# Reshaping a minibinder against a DUF427 domain-containing protein

A tryptophan, set in a loop immediately after a proline, was the most distinctive residue of this site on the target, a DUF427 domain-containing protein. The design began as a largely helical minibinder of 66 residues.

Target sequence: MKAVWKGATLAESEKTAVVENNHYFPPDSINKEYFRGSDKHTICPWKGKASYYHIIVGDQLNADAAWYYPAPKKAAAHIKNYLAFWHGVEVRE

Starting binder: DEEDELYEELMTFSGEERNELYAELKEEARRRGFPPAPPAEGFAYFFRVIPRRAAELVRERAARRR

Structure prediction before any mutation:
């Protein structure tokens, strides 16, 4: 699986987990140079509190386009710190 | 609380069963004209926008396993 935006490969792994139809990428498969911390958080009742990253490719910004669970609830422990993408990020084989 | 009972039931499903249910709910909401779920909300989005249908599908799948 690859996560691609504006021609940049943001993550690549053969070991993604699929949860609620989202591919969650292991933290060691992320190209960290494209990511900046966000203050956005959301709550999922069964996964826990999500934190977000902005994605920056060159001078282009995709705000809050990635999320992860740094302290997930029990049922989501297997995706702790895994990163998932939305907001126009292409996820493909 | 009915929502809590539904989440407890969901946690008895396998991961594959939850992913299949999620895909079905996503398509149901799309057909009804709801925007795509904010992704980190997960099942909570469907309990909010199509609550009766979401509860029905959770219970139907749970009943098939018993």
């Amino acid at each position: 699986m690859k996560a691609v935006w504006k021609g940049a490969t943001l993550a690549e792994s053969e070991k993604t987990a699929v949860v609620e139809n989202n591919h969650y990428f292991p933290p060691d498969s992320i190209n960290k140079e494209y990511f900046r911390g966000s203050d956005k958080h959301t709550i999922c009742p069964w996964k826990g509190k999500a934190s977000y990253y902005h994605i920056i490719v060159g001078d282009q910004l995709n705000a809050d386009a990635a999320w992860y669970y740094p302290a997930p609830k029990k049922a989501a422990a297997h995706i702790k710190n895994y990163l998932a993408f939305w907001h126009g990020v292409e996820v493909r084989e | 609380d009915e929502e809590d009972e539904l989440y407890e039931e969901l946690m008895t499903f396998s991961g594959e069963e939850r992913n299949e249910l999620y895909a079905e709910l996503k398509e149901e909401a799309r057909r009804r004209g709801f925007p795509p779920a904010p992704p980190a909300e997960g099942f909570a989005y469907f309990f909010r926008v199509i609550p009766r249908r979401a509860a029905e599908l959770v219970r139907e799948r749970a009943a098939r396993r018993r």

Every structure and outcome here came from computation, and none from an experiment. Each step made substitutions in the best binder so far, called the reference, and was judged against it.

## Step 1: D1G

According to the prediction, D1G made the binder no better or worse at holding the target. It removed an acidic side chain from the N-terminal loop, but neither version docked convincingly, and the starting design remained the reference.

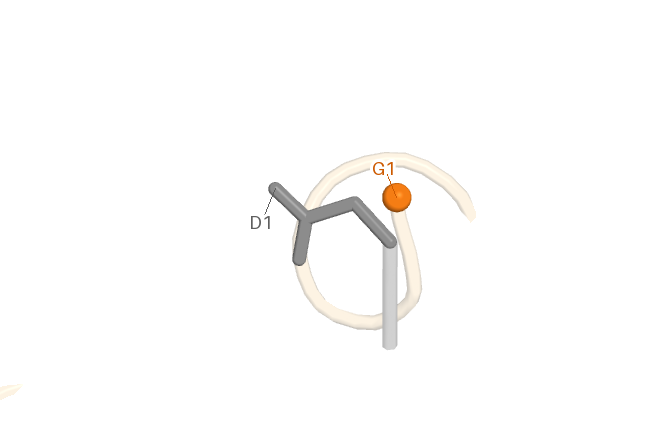
D1G, with the old side chain gray and the new orange; target residues, blue elsewhere, are too distant to be drawn. Here and below, any dashes link polar atoms that lie close in one sampled model; some don't hold up in repeat predictions, and the text doesn't count them.

## Step 2: M11A and F43L

The modeled grip of the M11A/F43L variant neither tightened nor loosened. Both substitutions trimmed hydrophobic side chains, in helices 1 and 3 respectively. With no dependable placement before or after, this said little about either position, and neither was kept.

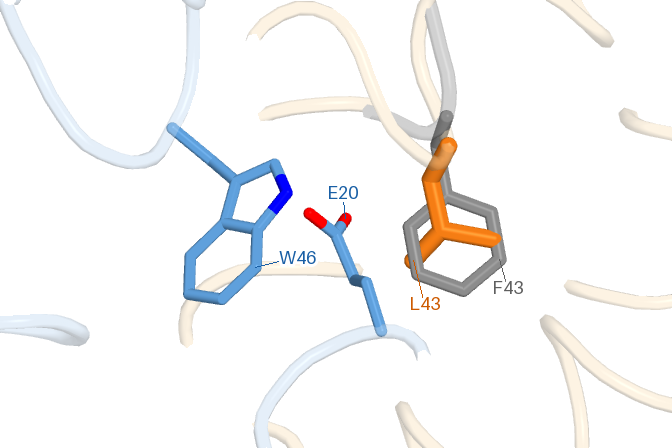
F43L beside target Glu20 and Trp46.

## Step 3: P35E and A40P

Modeled together, P35E and A40P appeared to enhance binding, and the variant became the reference. The binder now took up a definite position, with its loop residue Pro40 against target Trp67 and Trp86. Glu35, also in a loop, made no lasting contact.

Proline restricts the backbone, and its ring sits well against aromatic faces. That made Pro40 the likelier contributor, although the paired change could not establish it.

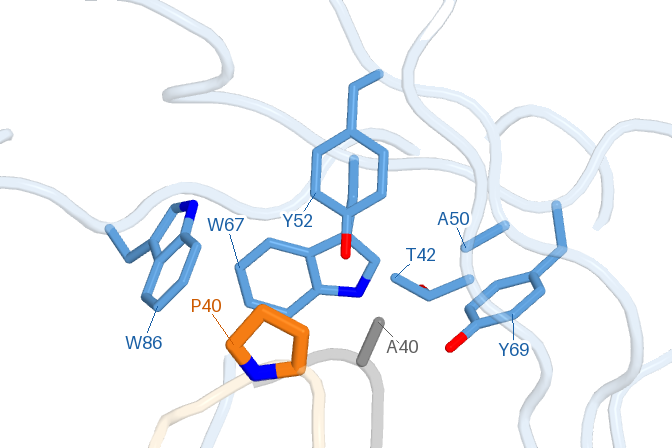
A40P among target residues including Tyr52, Trp67 and Trp86.

## Step 4: P40G and R53A

Predicted affinity following P40G and R53A turned out far lower, so the reference stood. Binder Pro40 had rested on target Trp67 and Trp86, whereas Arg53 in helix 4 had no regular partner. The variant could no longer be placed reliably, plausibly because glycine removed the ring and freed the loop.

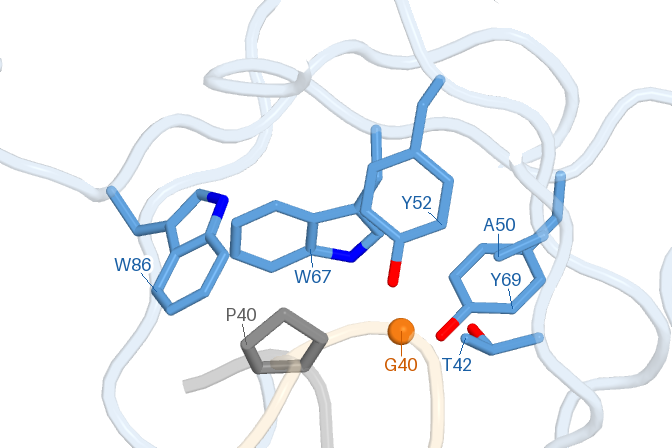
P40G near target Tyr52, Trp67 and Trp86.

## Step 5: P40A and E60K

By the prediction, P40A with E60K made the binder worse at holding the target, and both were dropped. Glu60 in helix 4 had not engaged the target, while alanine reversed the earlier substitution facing target Trp67 and Trp86. Docking became uncertain even with binder Glu35 still present, which again suggested that the proline mattered.

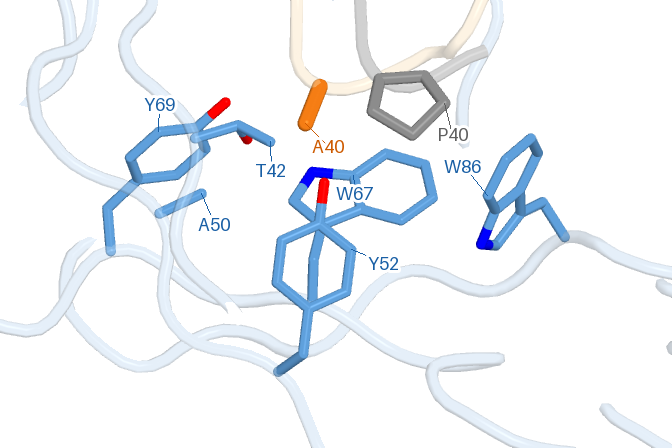
P40A near target Tyr52, Trp67 and Trp86.

## Step 6: R18K and P39E

The computed grip of the R18K/P39E variant loosened sharply, and it was discarded. Arg18 in helix 2 had lain against target Trp46. The binder's loop residue Pro39 had contacted target Trp67 and Trp86, its backbone hydrogen-bonding to target Asn22.

No clear binding mode survived. Lysine lacks arginine's flat guanidinium group, and glutamate brought charge to an aromatic patch, so either could have been responsible.

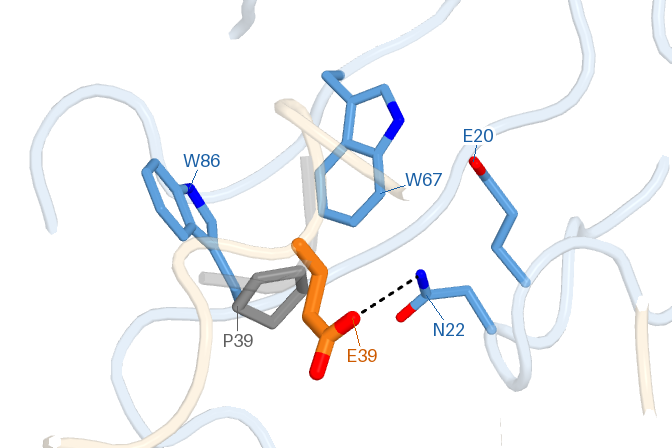
P39E with target Glu20, Asn22, Trp67 and Trp86.

## Step 7: D1G and R32Q

Here the model was given D1G with R32Q, and binding appeared to improve, so both were carried forward. Neither the binder's N-terminus nor position 32 in helix 2 held a persistent target contact before or after, leaving the gain unexplained. D1G had been neutral alone, but in a binder that never docked clearly, so R32Q could not take sole credit.

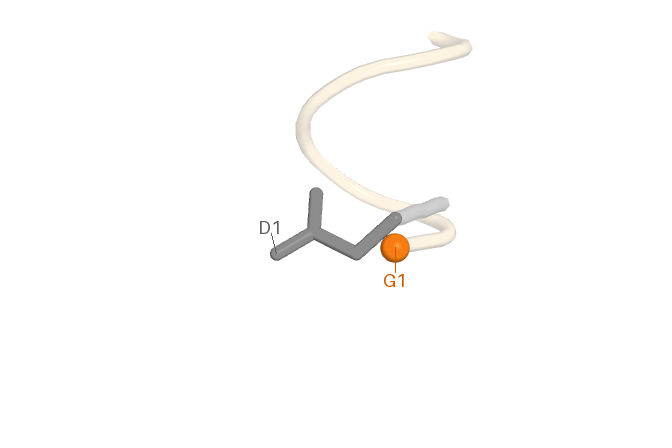
D1G, with no target residue near enough to show.

## Step 8: G42E and F43M

Computed affinity after G42E and F43M came out much lower, and neither was retained. The binder's loop residue Gly42 had grazed target Glu20. Phe43 in helix 3 had hydrogen-bonded to that glutamate through its backbone and packed against both it and target Trp46.

The variant had no trustworthy placement. Repulsion between glutamates and loss of the aromatic ring were both reasonable explanations.

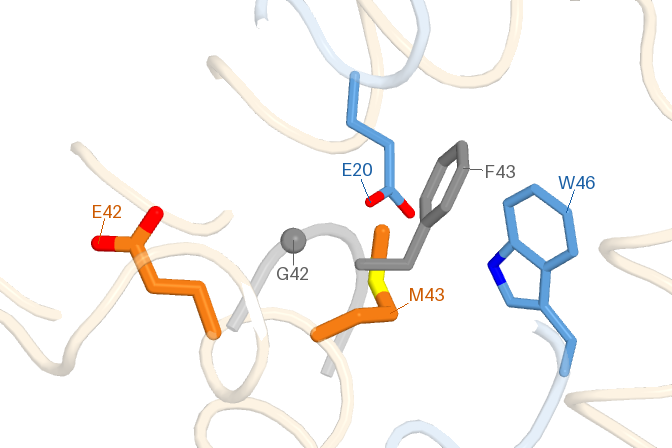
F43M and G42E beside target Glu20 and Trp46.

## Step 9: F46Y

According to the prediction, F46Y made the binder far better at holding the target, giving a new reference. Neither phenylalanine nor tyrosine at this helix 3 position made a sustained target contact.

The new contacts arose elsewhere. Binder Leu10 settled on target Trp46, binder Met11 met target Ala75, and binder Arg18 hydrogen-bonded to that alanine's backbone. The added hydroxyl presumably acted indirectly, perhaps by adjusting how the helices sat together.

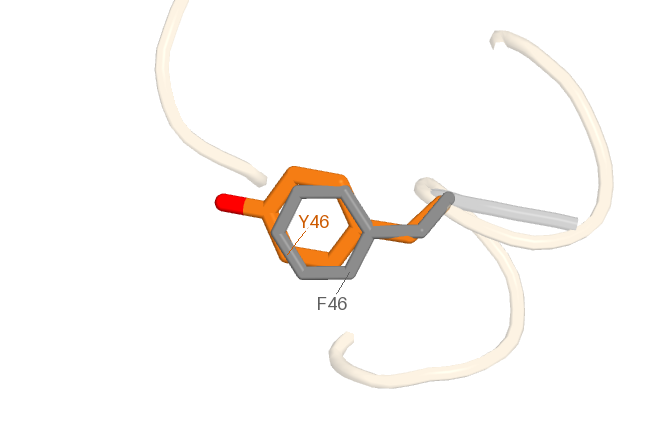
F46Y, with no target residue within drawing distance.

## Step 10: Y22A and P39D

The predicted grip of the Y22A/P39D variant slackened greatly, and the reference stayed. Tyr22 in helix 2 had covered target Glu20 and Asn21, while binder Pro39 had engaged target Asn22, Trp67 and Trp86. Confident docking vanished, possibly because alanine offered too little surface, because aspartate suited the tryptophans poorly, or both.

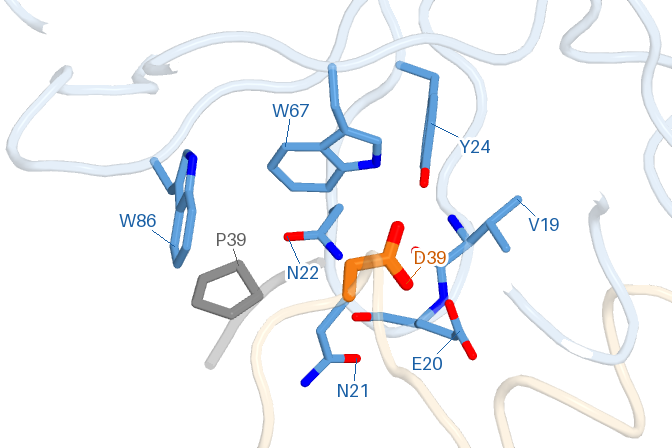
P39D, overlaid on the earlier design's pose, near target Asn22, Trp67 and Trp86.

## Step 11: N19E and P40G

When N19E and P40G were modeled, they appeared to impair binding severely, and both were rejected. Asn19 in helix 2 had hydrogen-bonded to the backbone of target Val18. Its replacement packed along target Val18, Val19 and Glu20, bonding to the backbone of Glu20 and to both the backbone and side chain of Asn21.

Binder Gly40, however, only skimmed the surface around target Tyr52, Trp67 and Tyr69. Binder Leu10 and Arg18 came off target Trp46, and binder Met11 left target Ala75. Extra hydrogen bonds apparently could not repay the lost packing.

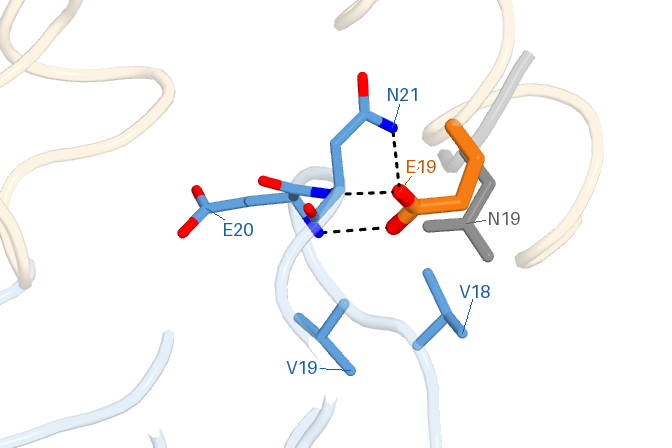
N19E alongside target Val18, Val19, Glu20 and Asn21.

## Step 12: R18L and Y22F

Expected affinity following R18L and Y22F fell steeply, so these helix 2 substitutions were set aside. Binder Arg18 had linked target Trp46 with the backbone of target Ala75, and binder Tyr22 had rested on target Glu20 and Asn21.

The variant found no convincing position. Leucine cannot donate a side-chain hydrogen bond, and phenylalanine lacks a hydroxyl that may suit a polar patch, but their effects could not be separated.

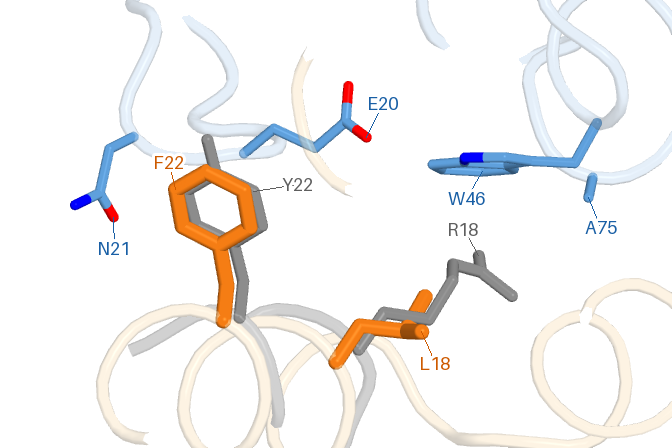
Y22F and R18L with target Glu20, Asn21, Trp46 and Ala75.

## Step 13: F13M

In the prediction, F13M left the binder about as good at holding the target as before, and it was not adopted. Neither side chain at this loop position engaged the target consistently, which probably explained the tolerance.

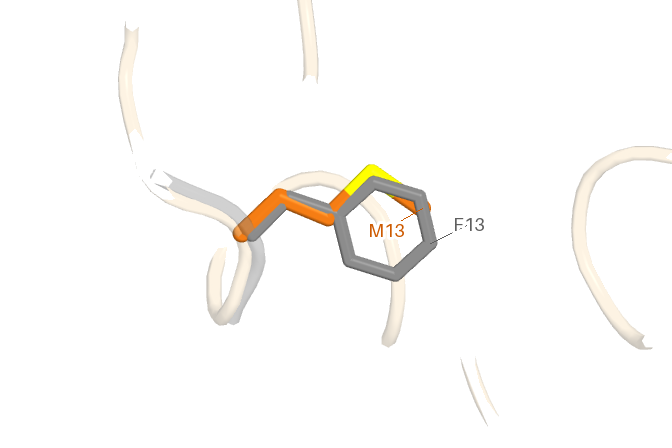
F13M, with no target residue close enough to appear.

## Step 14: L10A and P40K

The modeled grip of the L10A/P40K variant weakened drastically, leaving the reference in place. Leu10 in helix 1 had contacted target Trp46, and binder Pro40 had sat on target Trp67 and Trp86. Placement became unreliable, perhaps because a shortened side chain and a flexible, charged one disturbed both aromatic patches at once.

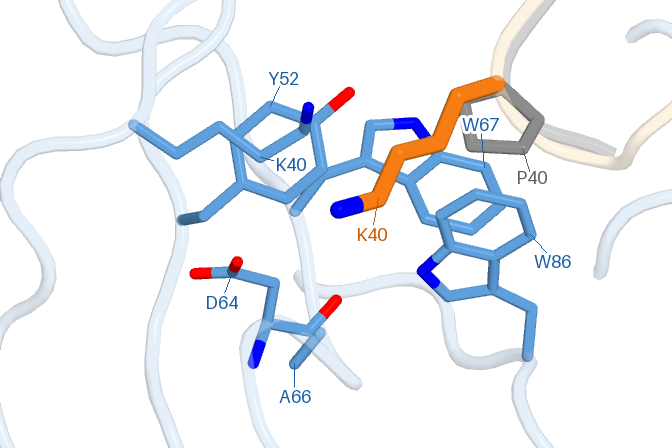
P40K, overlaid on the earlier design's pose, near target Tyr52, Trp67 and Trp86.

## Step 15: Y22R

Modeled alone, Y22R appeared to damage binding badly and was not kept. Arginine merely brushed target Glu20 and Asn21, where tyrosine had packed, and the binder shifted.

Binder Asn19, Pro38 and Pro40 gained contacts with target Asn21, Trp86 and Tyr52, respectively. But binder Met11 and Arg18 lost target Ala75, and Arg18 also lost target Trp46. The ring's fit seemed to matter more than a positive charge near the glutamate.

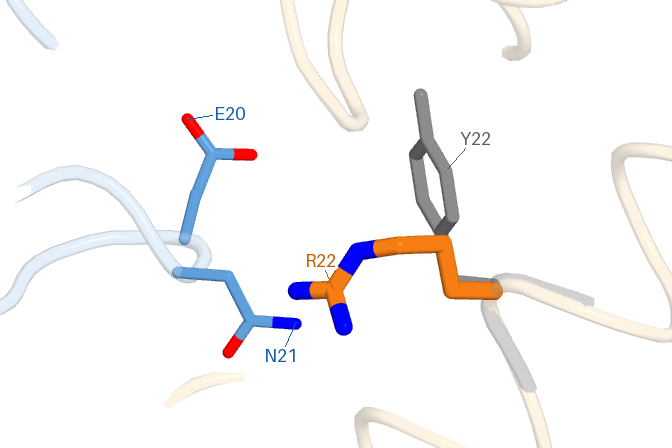
Y22R beside target Glu20 and Asn21, with the old binder overlaid on the new pose.

## Step 16: P39L and F43Y

Predicted affinity with P39L and F43Y proved far lower, and the reference held. Binder Leu39 retained the backbone bond to target Asn22 and contact with target Trp86, but lost target Trp67. Binder Tyr43 preserved phenylalanine's contacts.

Binder Asn19 gained a bond to the backbone of target Glu20, and binder Pro40 reached target Tyr52, yet the contacts that had arrived with F46Y disappeared. Either larger side chain might have unsettled that fit.

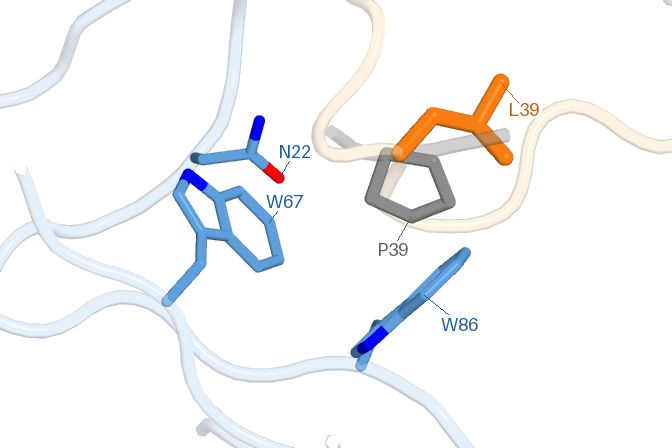
P39L with target Asn22, Trp67 and Trp86.

## Step 17: Y7L and R61N

According to the model, Y7L with R61N made the binder much worse at holding the target, and both were abandoned. Tyr7 in helix 1 had spanned target Pro45 and Trp46. Leucine reached only the proline, and binder Leu10 also lost the tryptophan. Position 61 in helix 4 had no stable contact either way, so suspicion fell on Y7L.

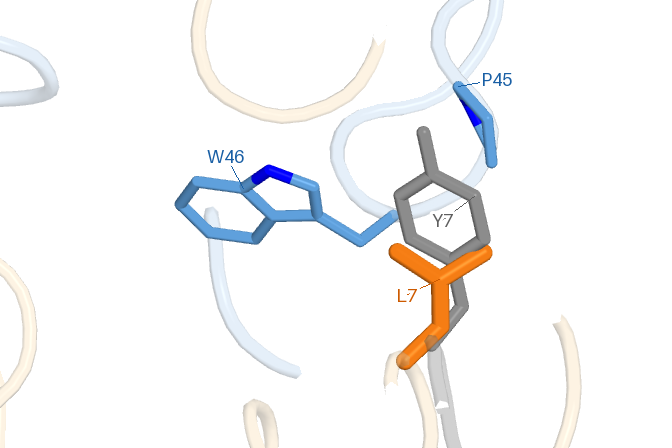
Y7L beside target Pro45 and Trp46.

## Step 18: Y7E

The computed grip of the Y7E variant loosened greatly, and the reference was unchanged. Like leucine, glutamate kept contact with target Pro45 but missed target Trp46. This single substitution isolated binder position 7, and suggested that a broad aromatic ring was needed to cover both residues.

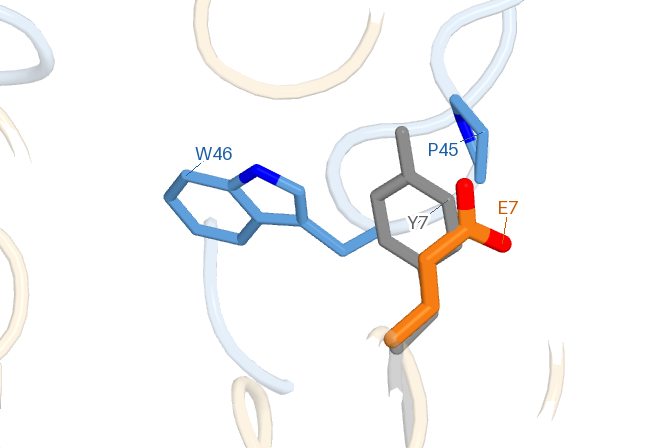
Y7E beside target Pro45 and Trp46.

## The resulting design: D1G, R32Q, P35E, A40P and F46Y

The best design was the reference established in step 9, predicted to bind far better than the start and modeled with a confident interface.

Final binder: GEEDELYEELMTFSGEERNELYAELKEEARRQGFEPAPPPEGFAYYFRVIPRRAAELVRERAARRR

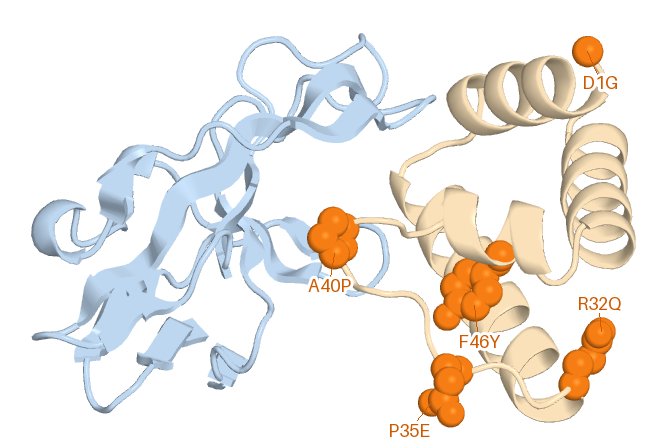
The final complex, with the target pale blue, the binder pale orange and side chains that differ from the start as orange spheres.

## What the target wanted from a binder

The predictions favored close packing around the target's tryptophans. Target Trp46 was surrounded by the binder's aromatic Tyr7 and Phe43, hydrophobic Leu10 and Met11, and Arg18, which also bonded to the backbone of target Ala75. Target Trp67 and Trp86 were best served by the rigid rings of binder Pro39 and Pro40. Along target Val18 to Asn22, the favored arrangement combined binder Tyr22 with hydrogen bonds from binder Asn19 and the backbone at positions 39 and 43.

The cleanest evidence supported tyrosines at binder positions 7, 22 and 46, the last without direct target contact; the other preferences rested on modeled contacts and paired substitutions. The predictions argued against replacing the loop prolines with flexible or charged residues, trading an aromatic ring for a hoped-for salt bridge, or accepting new hydrogen bonds at the expense of packing around target Trp46.